# Mutating a minibinder against a Xylariales v-SNARE domain protein

The target is the vesicle transport v-SNARE N-terminal domain-containing protein from Xylariales.

Target sequence: MDPSFDEVMENLRAMQDKANEQHRAAMTEANVPLATLGREHTEAMDEADARLVGLSHFEQDAAGNSERLRSHVNEYEREIAEADRRLRSLSQSESSESGNSENGRPRGGSQ

Starting binder: MSEEEEREKELEEIRKIEERMKRQLEIVKENFSDVLTEDELKELEELVNSVKDVKTVKDAERLLIKKNKIILKIAKRYLEEVEEEEEE

Structure prediction before any mutation:
Amino acid sequence: MDPSFDEVMENLRAMQDKANEQHRAAMTEANVPLATLGREHTEAMDEADARLVGLSHFEQDAAGNSERLRSHVNEYEREIAEADRRLRSLSQSESSESGNSENGRPRGGSQ
Amino acid sequence: MSEEEEREKELEEIRKIEERMKRQLEIVKENFSDVLTEDELKELEELVNSVKDVKTVKDAERLLIKKNKIILKIAKRYLEEVEEEEEE
Repeated sequence: MDPSFDEVMENLRAMQDKANEQHRAAMTEANVPLATLGREHTEAMDEADARLVGLSHFEQDAAGNSERLRSHVNEYEREIAEADRRLRSLSQSESSESGNSENGRPRGGSQ
Repeated sequence: MSEEEEREKELEEIRKIEERMKRQLEIVKENFSDVLTEDELKELEELVNSVKDVKTVKDAERLLIKKNKIILKIAKRYLEEVEEEEEE
């Protein structure tokens, strides 16, 4: 007896819902070990750091190819934004209320 | 004892973050000096020094993200210079 595709899809949804609930519960626990959170954040920052080093090497190895350099700068920006999101998500779960107006938006960009 | 051990681990993690920030600053000074302003250098140095005053790993990570956002701005400026020189 093999399960139907509908049963597989229902099981996957249930697993996804359970994983999301477990993640949210872990985020609201005050006792989440800081070392574990630091490791996940540090791994994202390691990727961004390696990207920064790679950017400094483009001038030496790929002279005249600014399109690849632009792609690396865009990836660096994405990696920083993702690390920021992971850290804010943890803070949002701990505070659980007023993290809505502090996303670091510039006041008007008139500088 | 277990509390002291966790405290020492947290301080060690903060020290590792500080060393990472110092290393990043050296990379920026050595490779992006033409686009690095004195105000940005001072701001980056102040962020590195502020790590010494933080008490938690989470606060140290917030400083690291803030520093990398500044470095991103410098990297974008560097890209603009490279693009201007290559558009001939």

All structures and binding effects here are model predictions, so experiments might show something different.

## Trial 1: E to R at position 6, L to E at position 64, I to V at position 65

In the starting binder, E6 has no steady contact, L64 rests on target M45, and I65 sits against target H41, A83, D84 and L87.

Modelled with the target, the variant seems a weaker binder, so the start remains the incumbent. No reliable pose emerges. Shortening I65 may loosen its fit, but the three mutations cannot be separated.

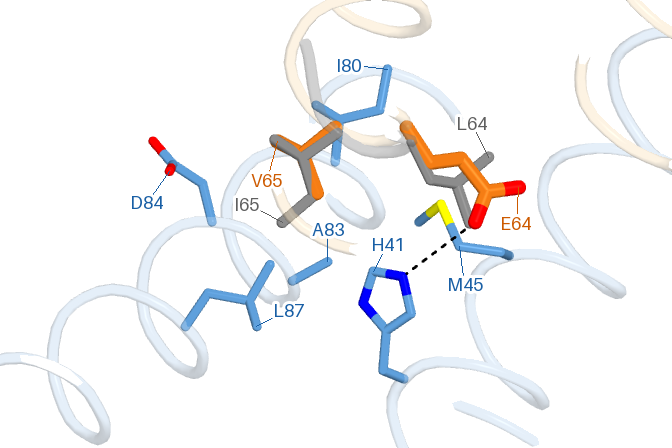
I to V at position 65 and L to E at position 64 near target H41, M45 and L87, with old side chains gray, new ones orange and target residues blue. These views use one predicted model apiece and draw its polar contacts as dashes; the text follows the consensus of the predictions, so the two can differ.

## Trial 2: R to K at position 20, E to A at position 61, A to L at position 75

Binder R20 forms a salt bridge with target D46. On the binder's third helix, E61 lies against target H41 and L87, while A75 grazes L55 and V73.

Carrying these mutations, the binder is predicted to improve on the incumbent, and replaces it. K20 keeps the bridge and reaches target D49, which binder R23 now pairs with too. A61 keeps the old contacts without a charge, and L75 settles onto target V73 and Y76. Filling that hydrophobic patch plausibly contributes.

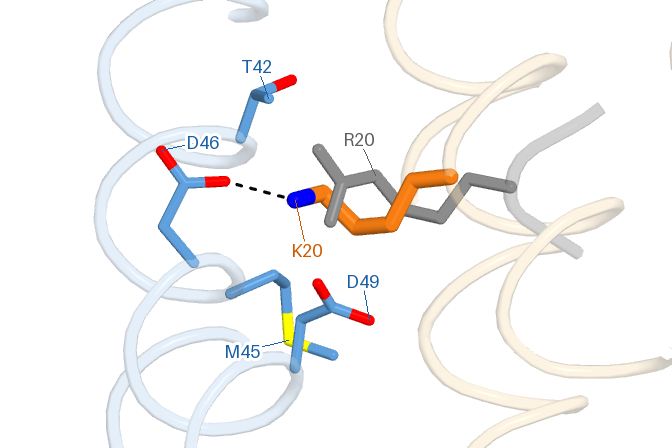
R to K at position 20, with target D46 and D49.

## Trial 3: E to Y at position 10, K to M at position 69, K to I at position 76

Binder E10 brushes target L34 and A35. Binder K69 lies on target I80 and pairs with D84, while K76 pairs with target E77.

According to the prediction, the variant binds far worse than the incumbent and has no dependable pose. Neutral side chains cannot form those salt bridges, a likely cost, though the tyrosine may also matter.

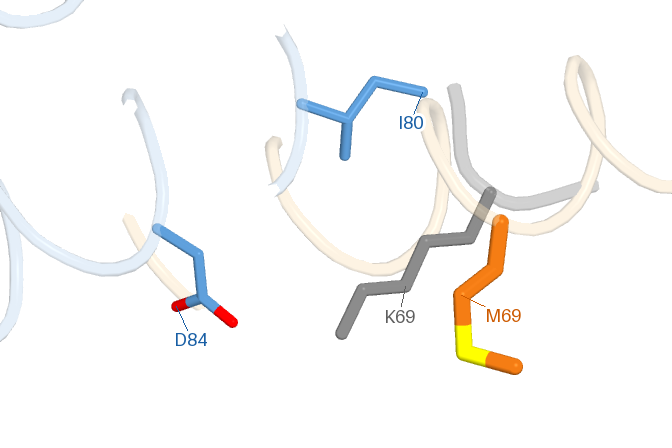
K to M at position 69, overlaid on the earlier pose beside target I80 and D84.

## Trial 4: I to F at position 17, Q to N at position 24

On the binder's first helix, I17 has no steady partner and Q24 touches target L52.

Judged against the incumbent, the pair makes little predicted difference and is not kept. F17 only skims target T42, N24 still touches L52, and binder R23 loses its bridge to D49. The larger ring apparently finds little to grip.

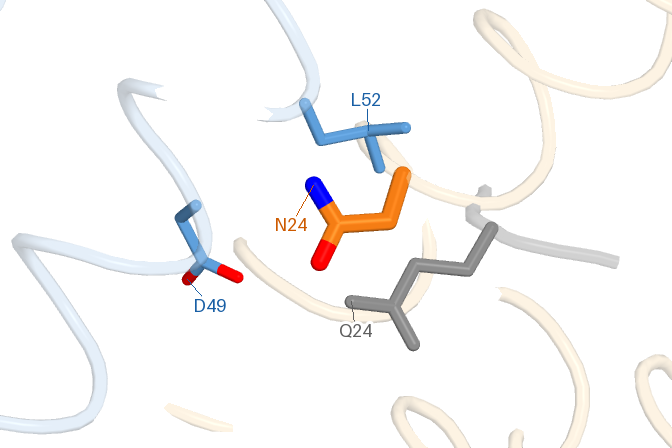
Q to N at position 24, with target D49 and L52.

## Trial 5: A to M at position 61, L to M at position 72

Binder A61 sits against target H41 and L87, and L72 against target Y76 and E77.

This variant falls far short of the incumbent in predicted binding, with no convincing pose. Methionine is longer than either residue it replaces and may crowd one or both sites.

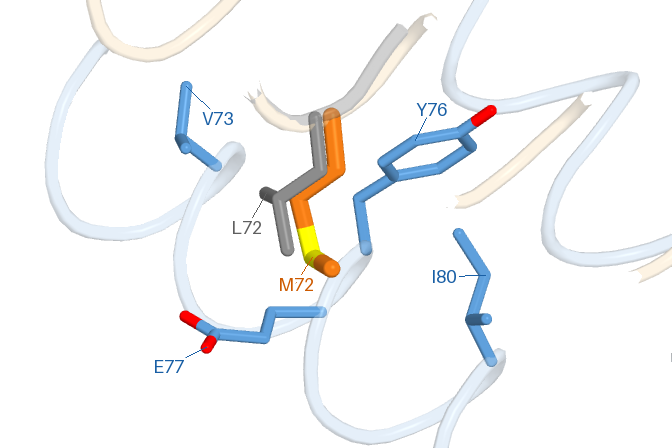
L to M at position 72, with target Y76, E77 and I80.

## Trial 6: M to H at position 1, E to L at position 86

Binder M1 makes no lasting contact. E86, near the end of the third helix, hydrogen bonds to the backbone of target N65 and S66 and to the S66 side chain.

Predicted binding moves sharply downward, and the pose becomes uncertain. Leucine's side chain cannot accept hydrogen bonds, making position 86 the likelier cause.

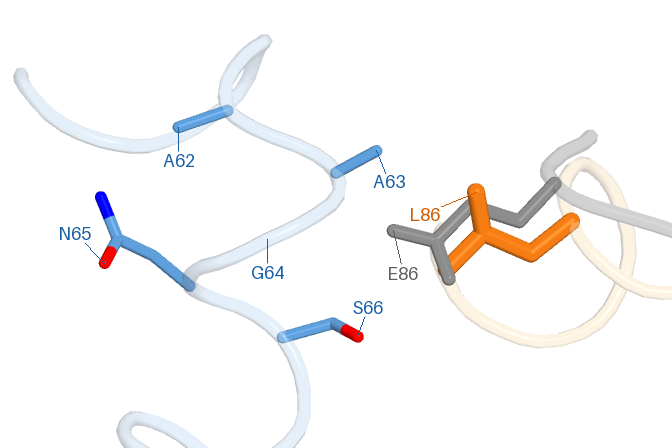
E to L at position 86, with target G64, N65 and S66.

## Trial 7: K to L at position 20, I to N at position 65

Binder K20 pairs with target D46 and touches D49. Binder I65 nestles among target H41, A83, D84 and L87.

The modelled variant appears a much weaker binder than the incumbent and cannot be placed reliably. Either mismatch could be responsible: a hydrophobic residue facing acids, or a polar amide in a partly hydrophobic site.

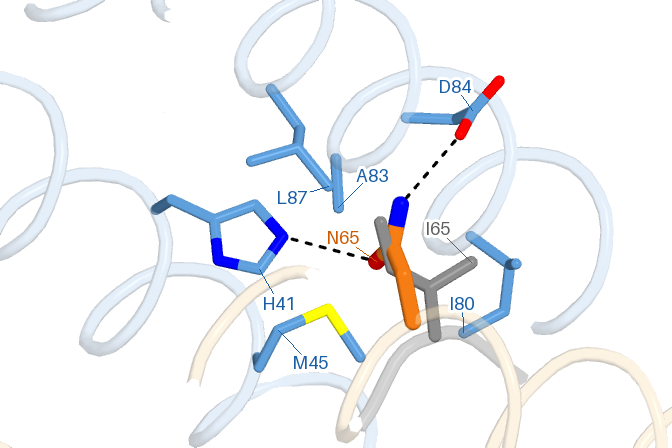
I to N at position 65, with target H41, A83, D84 and L87.

## Trial 8: E to F at position 10, E to N at position 86

Binder E10 lightly touches target L34 and A35, and E86 hydrogen bonds to target N65 and S66.

With these mutations, predicted binding is severely impaired relative to the incumbent, and no trustworthy pose remains. Asparagine is polar but may lack the reach and charge that position 86 needs. An aromatic at position 10 is also suspect, as in trial 3.

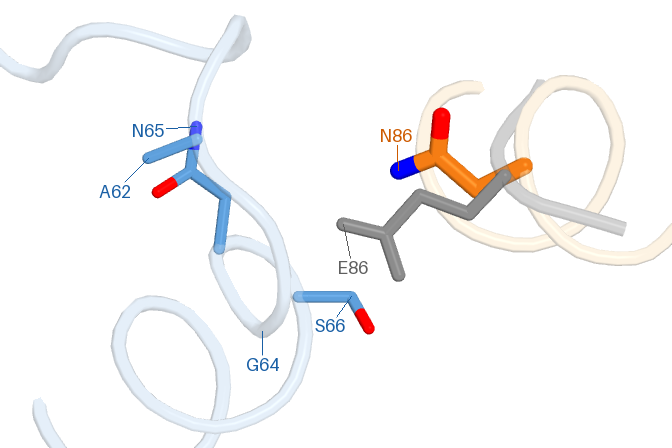
E to N at position 86, overlaid on the earlier pose beside target G64, N65 and S66.

## Trial 9: Q to N at position 24, L to E at position 64

Binder Q24 contacts target L52, and L64 contacts target M45.

The prediction has this variant binding better, and it becomes the incumbent. E64 still touches M45 and adds a hydrogen bond to target H41, despite lying near the like-charged D49. Binder N24 hydrogen bonds to D49, and K20 replaces R23 as that aspartate's salt bridge partner. These polar links may explain the gain. Both mutations appeared earlier in unsuccessful combinations, so a mixed trial says little about any single member.

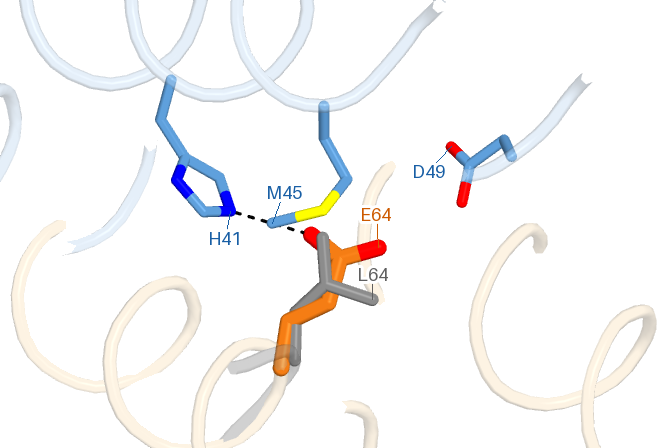
L to E at position 64, with target H41, M45 and D49.

## Trial 10: K to A at position 58, L to N at position 75

Binder K58 pairs with target E94, and L75 lies among target L52, L55, V73 and Y76.

Against the incumbent, these mutations greatly diminish predicted binding and leave the pose unresolved. Burying an amide in that hydrophobic patch is probably costly, and alanine offers little in place of the salt bridge.

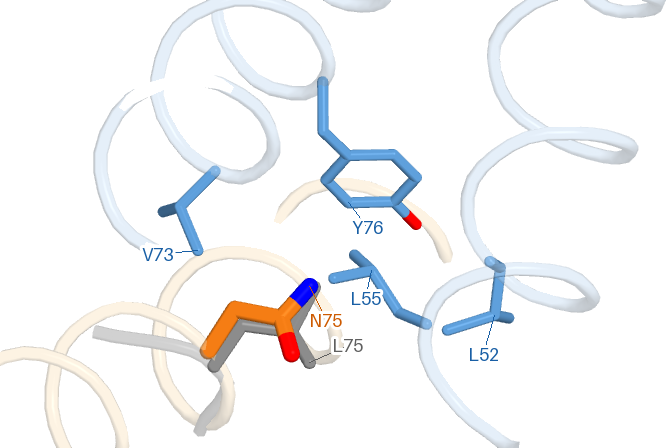
L to N at position 75, overlaid on the earlier pose beside target L52, L55, V73 and Y76.

## Trial 11: I to K at position 27, R to M at position 62

Binder I27 rests on target L52 and V53, while R62 just reaches target L87 and S91.

The variant is predicted to underperform the incumbent by a wide margin. M62 meets L87, but K27 keeps only V53. Binder N24, L75 and V82 also lose touch with target L52, V73 and L69, respectively. Despite new contacts elsewhere, the lysine may unsettle the hydrophobic packing.

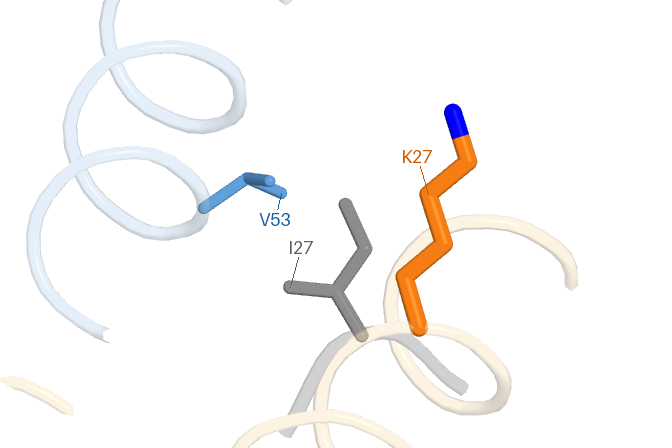
I to K at position 27 beside target V53, with the old binder overlaid on the new pose.

## Trial 12: N to G at position 68, L to A at position 72

Binder N68 touches target I80, and L72 touches target Y76 and E77.

Predicted binding goes up, making this the incumbent. G68 only grazes Y76 and I80, A72 keeps the leucine's partners, and binder E86 loses its bond to the S66 backbone. The contacts do not explain the gain, though smaller residues might let the helices sit more comfortably together.

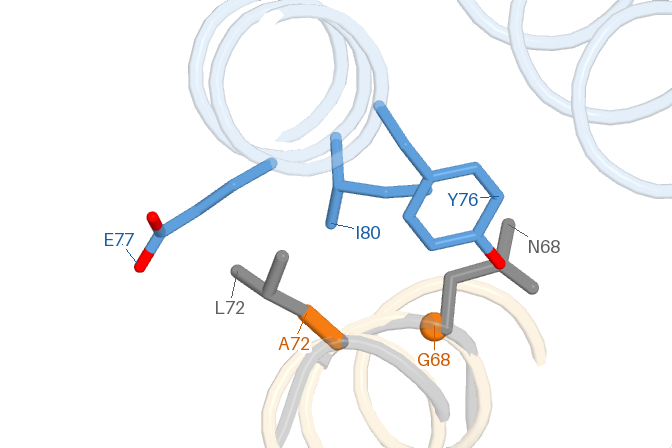
N to G at position 68 and L to A at position 72 beside target Y76, E77 and I80, with the old binder overlaid on the new pose.

## Trial 13: K to Y at position 20, L to M at position 75, Y to N at position 78

Binder K20 bridges target D46 and D49, L75 fills the patch around target V73, and Y78 covers target L69.

In the model, this variant looks far weaker than the incumbent, without a credible pose. Tyrosine forfeits the charge pairing, methionine may fit less well than branched leucine, and asparagine covers a leucine poorly. Any could contribute.

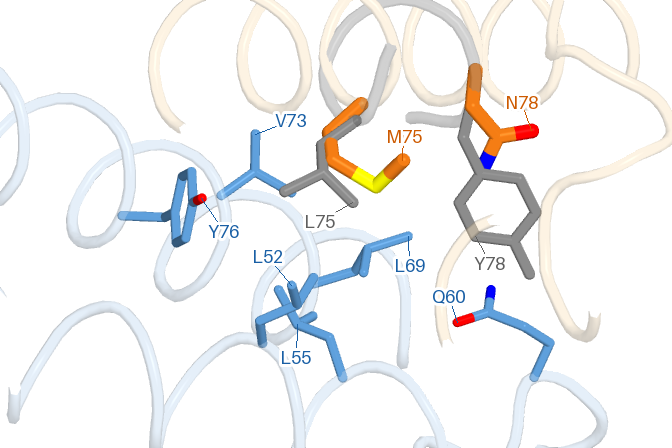
L to M at position 75 and Y to N at position 78, overlaid on the earlier pose beside target L55, L69, V73 and Y76.

## Trial 14: I to T at position 27, I to K at position 65

Binder I27 contacts target L52 and V53, and I65 contacts target A83 and D84.

Carrying both mutations, the binder is expected to bind much worse than the incumbent, and its placement is uncertain. Each trades hydrophobic packing for polarity, which the nearby D84 apparently cannot offset by attracting the lysine.

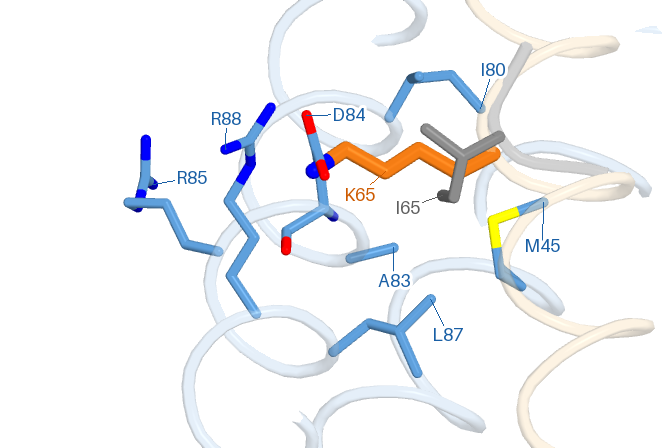
I to K at position 65, overlaid on the earlier pose beside target A83, D84 and L87.

## Trial 15: E to K at position 6, I to F at position 27

Binder E6 skims target P33, and I27 again starts on target L52 and V53.

By the prediction, the variant binds far worse than the incumbent. K6 has no steady partner. F27 keeps both contacts and reaches target S56, but binder N31 loses S56 and K20 loses its bridge to D49. The ring may be too bulky, suggesting that shape matters here alongside hydrophobicity.

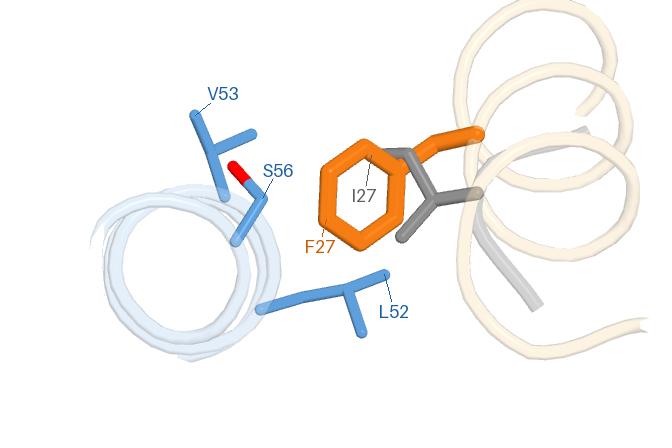
I to F at position 27, with target L52, V53 and S56.

## Trial 16: E to M at position 13, K to L at position 58

Binder E13 has no stable contact, while K58 touches target T36 and pairs with E94.

Compared with the incumbent, the pair confers better predicted binding and is carried forward. M13 lands on target L34, as do binder E10 and V57, and L58 fits against target L37, L87 and S91. Covering these leucines probably outweighs the lost salt bridge.

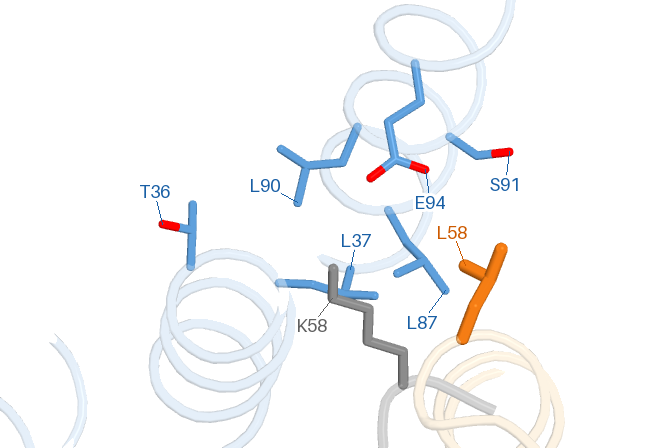
K to L at position 58, with target L37, L87, S91 and E94.

## Trial 17: L to P at position 79, E to D at position 86

Binder L79 lies on target L69, R70 and V73, and E86 hydrogen bonds to target N65 and S66.

This variant trails the incumbent in predicted binding. P79 keeps the same partners, but D86 has no steady contact, and binder L75 and V82 lose target L55 and L69, respectively. Aspartate seems too short despite its charge, and proline may distort the helix.

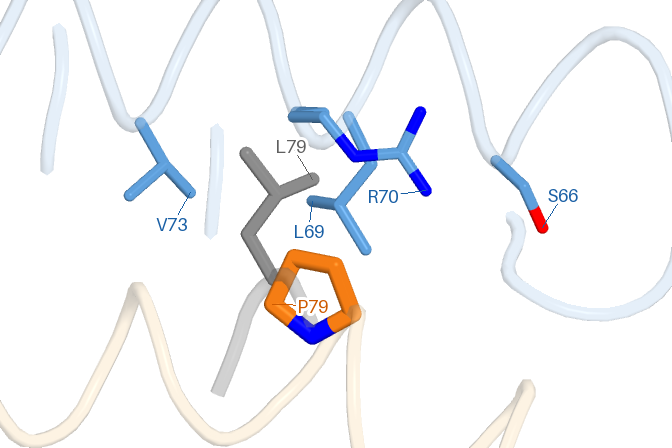
L to P at position 79, with target L69, R70 and V73.

## Trial 18: K to F at position 9, Y to L at position 78

Binder K9 touches target L34, and Y78 touches target L69.

Predicted binding stays about level, so the incumbent stands. F9 adds target A35, and L78 still covers L69. Both sites seem to tolerate these hydrophobic replacements, unless their effects cancel.

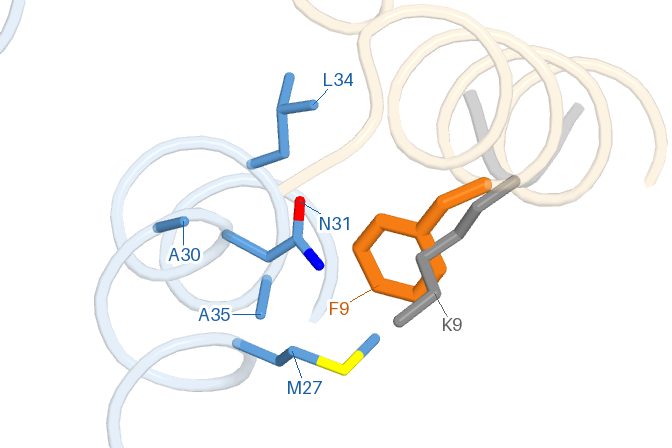
K to F at position 9, with target L34 and A35.

## The resulting design

The best design combines the mutations of trials 2, 9, 12 and 16. It is predicted to bind far better than the start, with a confidently modelled interface.

Final binder: MSEEEEREKELEMIRKIEEKMKRNLEIVKENFSDVLTEDELKELEELVNSVKDVKTVLDAARLEIKKGKIIAKILKRYLEEVEEEEEE

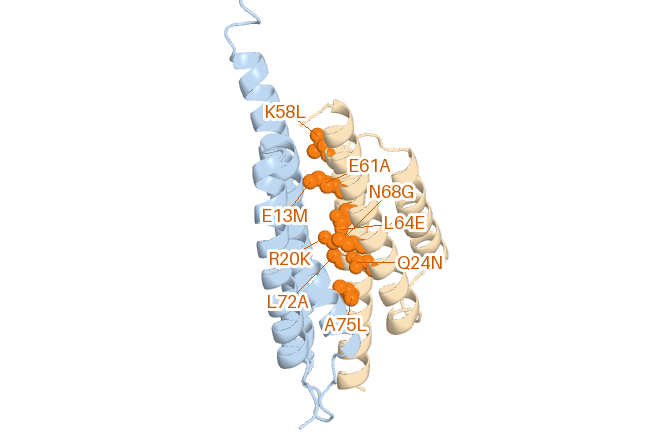
The final complex, with the target pale blue, the binder pale orange and side chains that differ from the start as orange spheres.

## What this target wants from a binder

The predictions favor well-fitting hydrophobic residues along the binder's first and third helices: I27 on target L52, I65 by H41 and A83, L75 among L52, L55, V73 and Y76, and M13 and L58 over L34, L37 and L87. Binder Y78 and L79 cover target L69, with leucine also tolerated at position 78. Small residues are favored at binder positions 61, 68 and 72.

They also favor matched polar partners: binder K20 for target D46 and D49, K69 for D84, K76 for E77, E64 for H41, and the full reach of E86 for N65 and S66.

The predictions argue against replacing I27, I65, L75 or E86, removing those lysines, lengthening positions 61 and 72, or putting an aromatic at position 10 or proline at 79. Every trial combined mutations, so each single-position preference remains an inference.